# A minibinder for a bacterial YdhG-like protein

The target is a bacterial YdhG-like domain-containing protein, and the sequence used here may be a single domain of it.

Target sequence: MEAVKNVDAYIKKFPADIQERLRAIRTIIKNTAPDAKEMISYGMPAYKLNGKPLVYFAGYKNHIGFYATPNGHAAFQKELSAYKQGKGSVQFPLTEPLPSDLIKKIVVFRINDVTNK

Starting 70-residue binder: ELFDLFEVDPGSSEAQAQELIFNILRDEGEDNGISARRVARALREAFREYPGADIETIVEEARRILRENQ

Predicted complex (target, then binder):
Amino acid sequence: MEAVKNVDAYIKKFPADIQERLRAIRTIIKNTAPDAKEMISYGMPAYKLNGKPLVYFAGYKNHIGFYATPNGHAAFQKELSAYKQGKGSVQFPLTEPLPSDLIKKIVVFRINDVTNK
Amino acid sequence: ELFDLFEVDPGSSEAQAQELIFNILRDEGEDNGISARRVARALREAFREYPGADIETIVEEARRILRENQ
């Protein structure tokens, strides 16, 4: 019941307000990393560049989860300090707008990280 | 810290995958009132029961454990 084949189907499972946020973060990622391959991994939207993991996101009841690897999150620790975090995760609460510029900067960093390794 | 629960090299691809799946399951558990400690325990149990299994299998087993203990 929770298995989905693509990001479009994933997003459609959510209430409308969460769908809007999921489409927004998807658009930021796709515009920033146009060469990344979009797929489903671990039951959630995932992006790979040159065969390597780039970023992931997911919808939850009260936040959007964004996963850019420990390297990606550590590089932006100060900017992310206002959000609830793990070592490779951050929560963007649904009560606030997505930090679009910050998300873009993290994705740019991850592109460089993947490309130069 | 939770990273140390999996006994892998920090910075390896294995460590990054394990950190990712913990973060995913913690976020999922939060929606269902499941503590981070219970998530870590479920992951340890899944790894113990299926040594050498790929990460996707471990995630699904941990999800199964957490659902059954609801």

The site combines target strand residues (M44, Y56, Y67, Q91), loop residues (Y42, Y60, K61, K84, K87, S89) and the helical P70. The binder lays helix 1 across this surface, while its helix 3 meets target Y42.

All structures and binding outcomes here come from computation, not from experiment. Each mutant is compared with the parent, meaning the best design up to that point, and every change is made in the binder.

## Along binder helix 1

The first mutant is L20A/D27E. In the parent, L20 packs against target Y42, Y56 and Y67, while D27 rests on target Y60 and hydrogen-bonds to Y67 and Q91. The pair is computed to be strongly unfavorable, and no reliable pose emerges. Alanine probably leaves a gap among the tyrosines, and the longer glutamate may overshoot its partners, but the two effects cannot be separated.

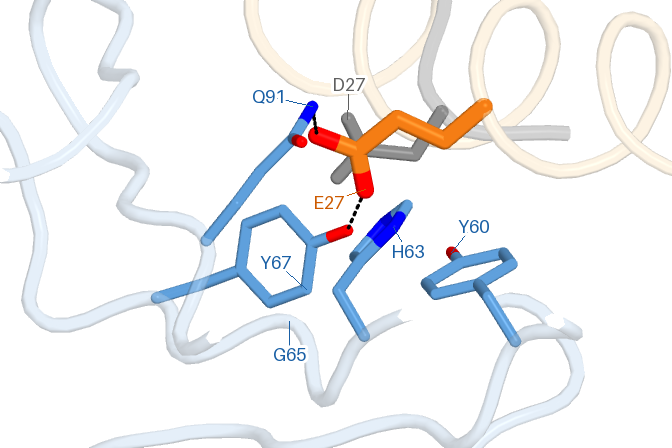
D27E near target Y60, H63, Y67 and Q91, with the old side chain in gray, the new one in orange and target residues in blue. In every panel, a dashed line is a polar contact in that particular model; the description keeps to bonds found in a majority of the models.

N23H replaces an asparagine lying against target Y67 and S89. This change is computed to be unfavorable. The mutant cannot be placed with confidence, so its contacts are unknown. A ring may simply be too bulky for the space the small amide occupies.

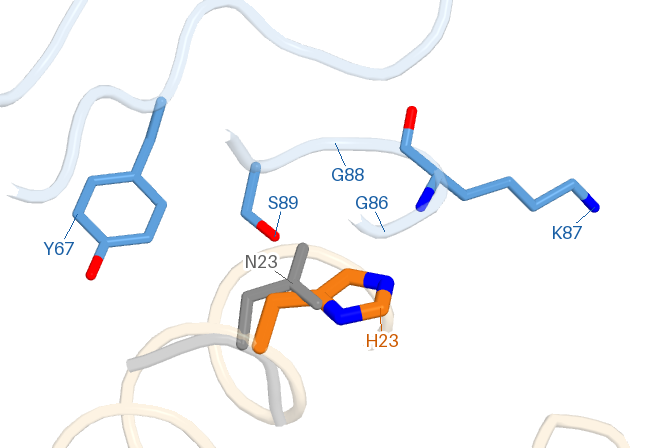
N23H beside target Y67 and the loop from G86 to S89.

Q16D alters a residue that only grazes target T69. The result is computed to be strongly favorable, and this mutant becomes the parent. D16 lightly touches target T69 and P70, too little to explain so large a gain. The added negative charge may suit this lysine-rich target, although no salt bridge from D16 appears.

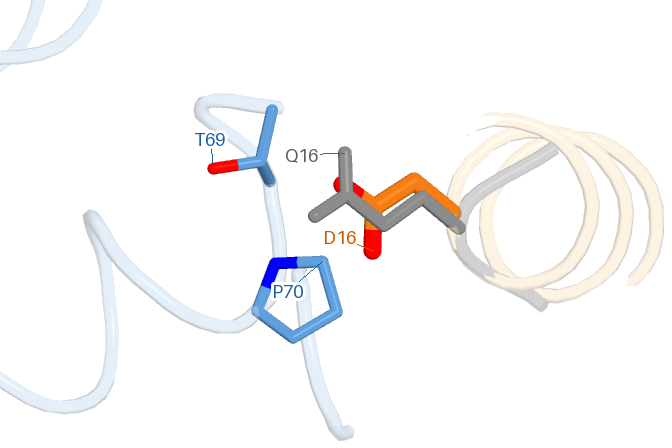
Q16D next to target T69 and P70.

## The binder's N-terminal loop and the contact with target Y60

F3E puts an acid in the binder's N-terminal loop, where the phenylalanine has no lasting contact with the target. It is computed to be neutral, so the parent stays. E3 does form a salt bridge with target K87, but an exposed ion pair from a loop may repay little more than its cost in lost hydration and mobility.

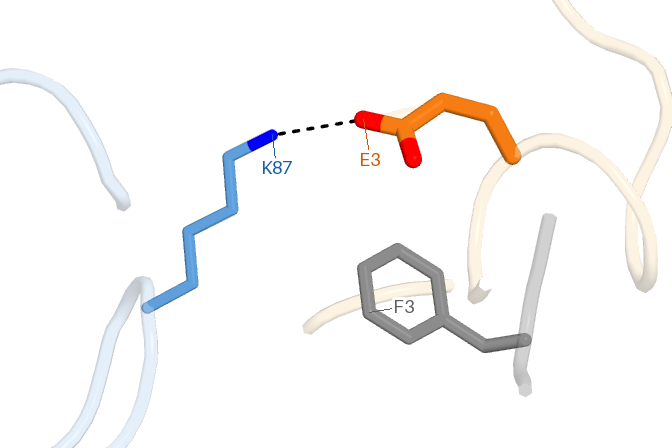
F3E near target K87, with the old binder laid onto the new pose.

In I24V/E28Y, both changes fall on helix 1, where I24 packs against target Y42, M44 and Y67, and E28 against target Y60. Together they are computed to be highly unfavorable. V24 keeps M44 and Y67 but no longer reaches Y42, and Y28 only brushes Y60. Binder D27 also loses a contact with target H63. Thinner hydrophobic packing, the lost charge or both could be responsible.

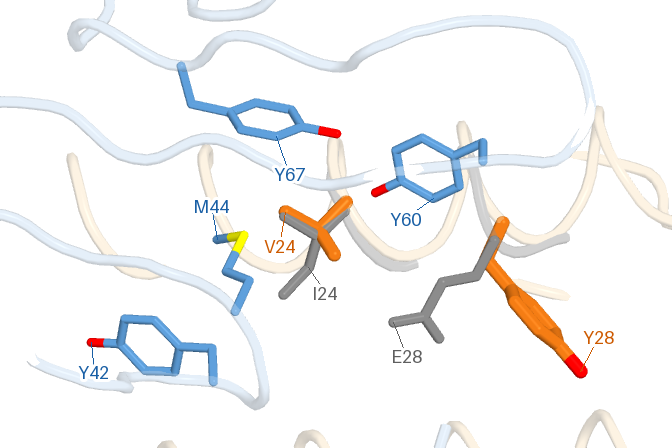
I24V/E28Y among target Y42, M44, Y60 and Y67.

E28K on its own reverses the charge of the side chain resting on target Y60. The reversal is computed to be very unfavorable and yields no dependable pose. One possibility is repulsion, since target K61 directly follows Y60.

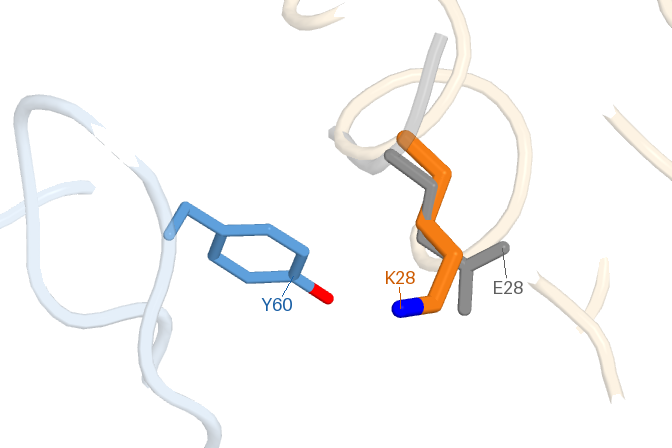
E28K beside target Y60.

E28Q keeps the shape of that glutamate against target Y60 and removes its charge. It is computed to be strongly unfavorable as well. Q28 still packs on Y60, but binder L20 loses target M44 and binder D27 loses target H63. With tyrosine, lysine and glutamine all appearing in poor mutants, the negative charge seems to matter, though E28 shows no salt bridge to the target.

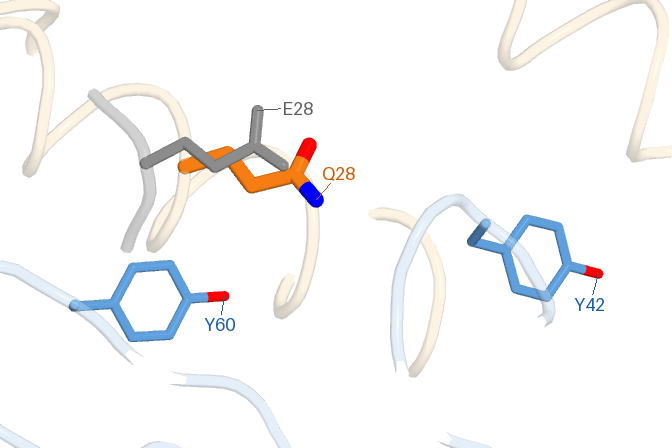
E28Q with target Y42 and Y60.

## Binder helix 3 and the flanks of the site

V59H changes a helix 3 valine that scarcely reaches target Y42. This change is computed to be favorable and is carried forward with Q16D. H59 now packs on Y42, although binder R63 gives up its hydrogen bond to that residue's backbone. The longer, flat side chain probably covers the tyrosine well enough to outweigh the loss.

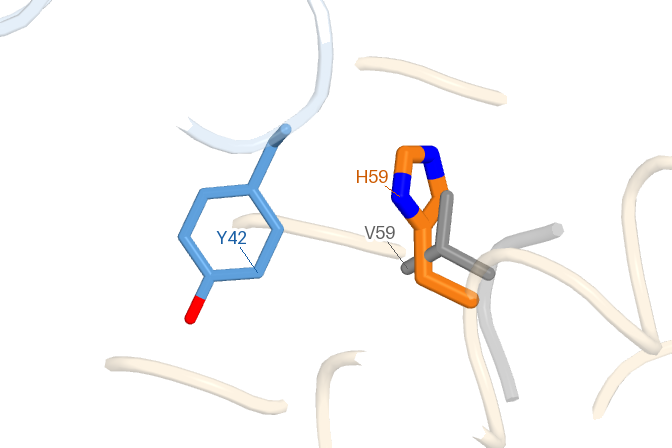
V59H next to target Y42.

F3E/I55M combines a change at F3, which has no stable target contact, with one at I55, which packs on target Y42. The combination is computed to be unfavorable. E3 again pairs with target K87, M55 stays on Y42, and binder E56 gains a hydrogen bond to target S41. These contacts do not explain the decline. F3E was neutral in an earlier parent, which casts some suspicion on methionine, but I55M is not tested alone.

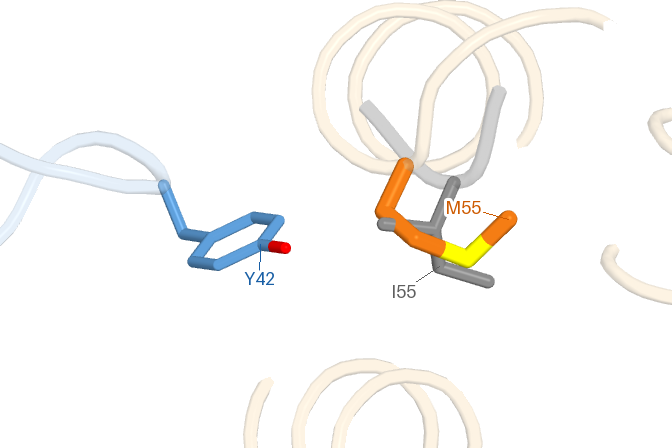
I55M against target Y42.

E28K is now made in the parent carrying H59, where the glutamate still lies on target Y60. Once more, the change is computed to be strongly unfavorable. K28 barely meets Y60, and losses run along helix 1: D16 leaves target P70, N23 loses a hydrogen bond to the backbone of target K87, and D31 loses a backbone hydrogen bond to target K61. Binder D9 picks up target S41 and Y42, evidently without compensating. The acid at position 28 may help seat the whole helix.

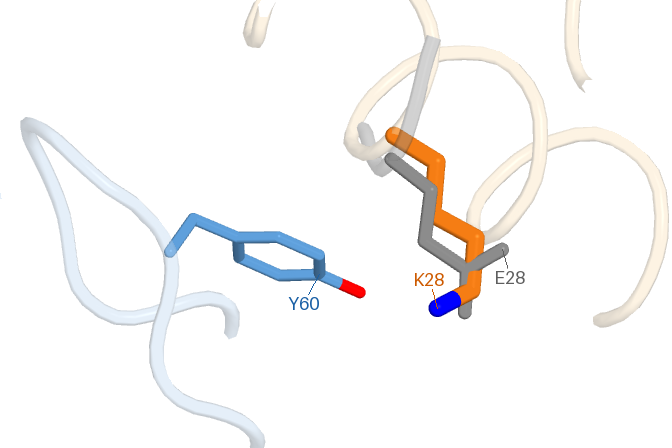
E28K near target Y60.

E1L/F3G alters the N-terminal loop, where E1 forms a salt bridge with target K87 and F3 makes no persistent contact. The mutant is computed to be about level with the parent, which is kept. Neither L1 nor G3 settles on the target. Salt bridges from this loop to K87 have now been both added and removed with little effect, suggesting that they contribute little.

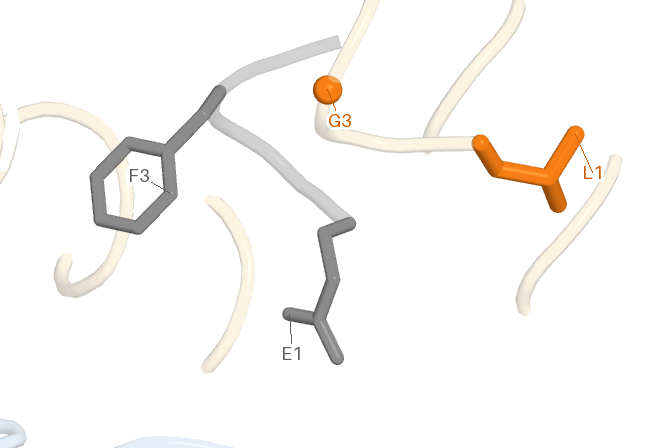
E1L/F3G with the old binder laid onto the new pose and no target residue close enough to be drawn.

## Around target K87 and Y42

N23L exchanges an asparagine that packs on target Y67 and S89 and hydrogen-bonds to the backbone of K87. The exchange is computed to be very unfavorable. L23 touches target Y67, G86, G88 and S89 but cannot make the hydrogen bond. Elsewhere, binder E19 loses target P70 and binder D27 loses target H63. Taken with N23H, this suggests that the target loop needs a compact amide suited to its backbone.

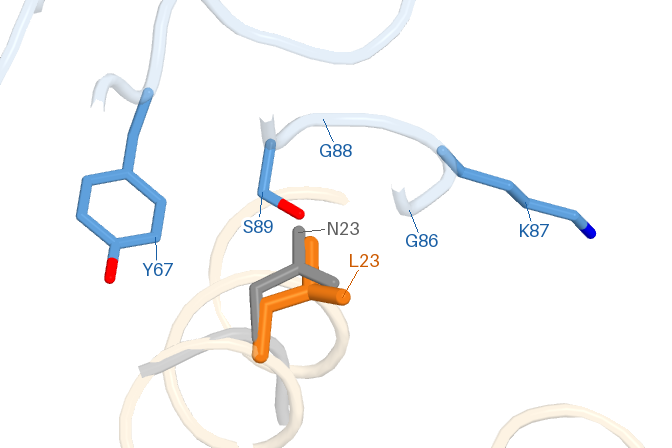
N23L against target Y67, G86, K87, G88 and S89.

A17S/E56D involves two neighbors of target Y42: A17 on helix 1 skims it, and E56 on helix 3 packs against it. This mutant is computed to be unfavorable. S17 and D56 each touch Y42 only lightly, and binder I24 loses target Y67. The shorter acid may cover the ring less well, though the polar serine could also contribute.

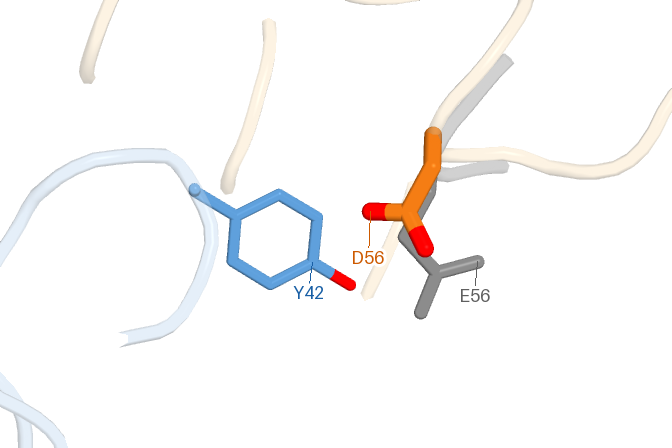
E56D beside target Y42.

E19L/I55M replaces E19, which packs on target P70 and K87, and I55, which packs on target Y42. The pair is computed to be favorable, and both changes enter the parent. L19 only grazes P70 and K87, M55 remains on Y42, and binder E56 regains the hydrogen bond to the Y42 backbone seen in the starting design. That bond may help, but neither change can take the credit alone, especially as I55M fared poorly alongside F3E.

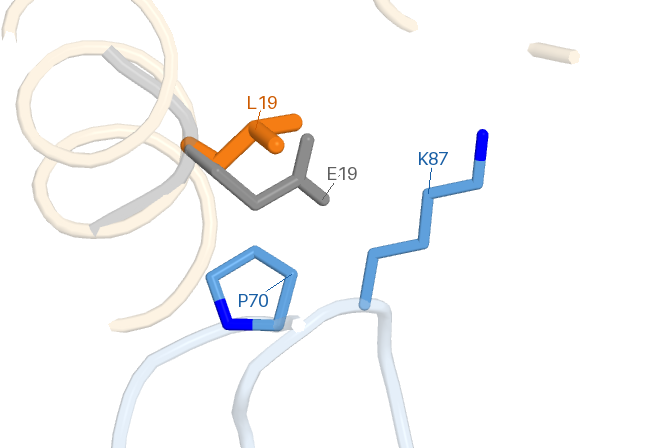
E19L near target P70 and K87.

E30F substitutes a glutamate that forms a salt bridge with target K84 and a hydrogen bond with target Q91. The effect is computed to be strongly unfavorable, with no trustworthy pose. Phenylalanine can make neither interaction, and it probably crowds a polar patch.

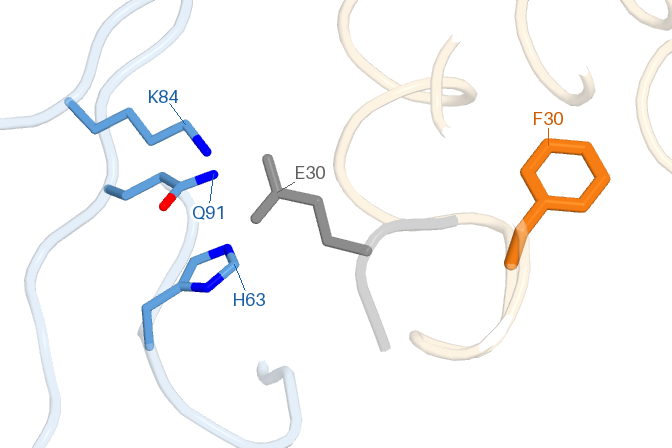
E30F with target H63, K84 and Q91, the mutant laid onto the parent's pose.

L19N changes the leucine that lightly touches target P70 and K87. It is computed to be essentially neutral, and the parent keeps L19. N19 packs on P70. Since a small polar residue does about as well, hydrophobicity at position 19 is unlikely to explain the gain from E19L/I55M.

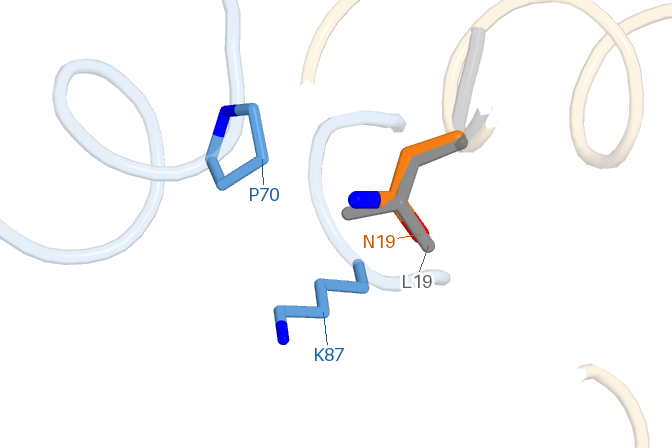
L19N beside target P70 and K87.

## The whole interface

The best design overall carries Q16D, E19L, I55M and V59H. Its predicted binding is far better than that of the starting design, and its interface is modelled with confidence.

Final sequence: ELFDLFEVDPGSSEADAQLLIFNILRDEGEDNGISARRVARALREAFREYPGADMETIHEEARRILRENQ

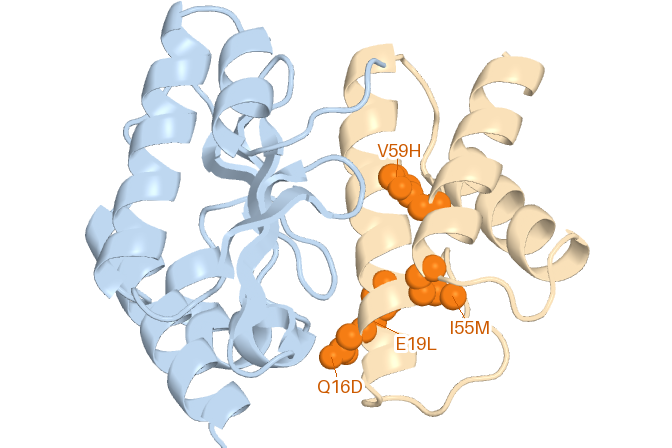
The final complex, with the target in pale blue, the binder in pale orange and side chains that differ from the start as orange spheres.

The predictions favor a helix with a hydrophobic center and precisely sized polar residues around it. Binder L20 and I24 cover target Y42, M44 and Y67, with L20 also reaching Y56 and I21 adding to the cover on Y42. Shrinking L20 or I24 looks risky, though each was shortened only alongside another change. From helix 3, target Y42 appears to want side chains long enough to reach it, most clearly binder H59, accompanied by M55 and E56.

Among the binder's polar positions, the predictions favor aspartate at 16 by target P70, asparagine at 23 against the K87 backbone, and glutamates at 28 by Y60 and at 30 by K84 and Q91. The modelled interface also retains binder D27 bonded to target Y67 and Q91, binder R26 to target S89, and binder D31 to target K61.

The changes to avoid, by these predictions, are bulkier or nonpolar residues at binder position 23, loss of the acid at 28, and an aromatic ring in place of E30. Position 19 accepts leucine or asparagine, and salt bridges from the N-terminal loop to target K87 offer little expected benefit.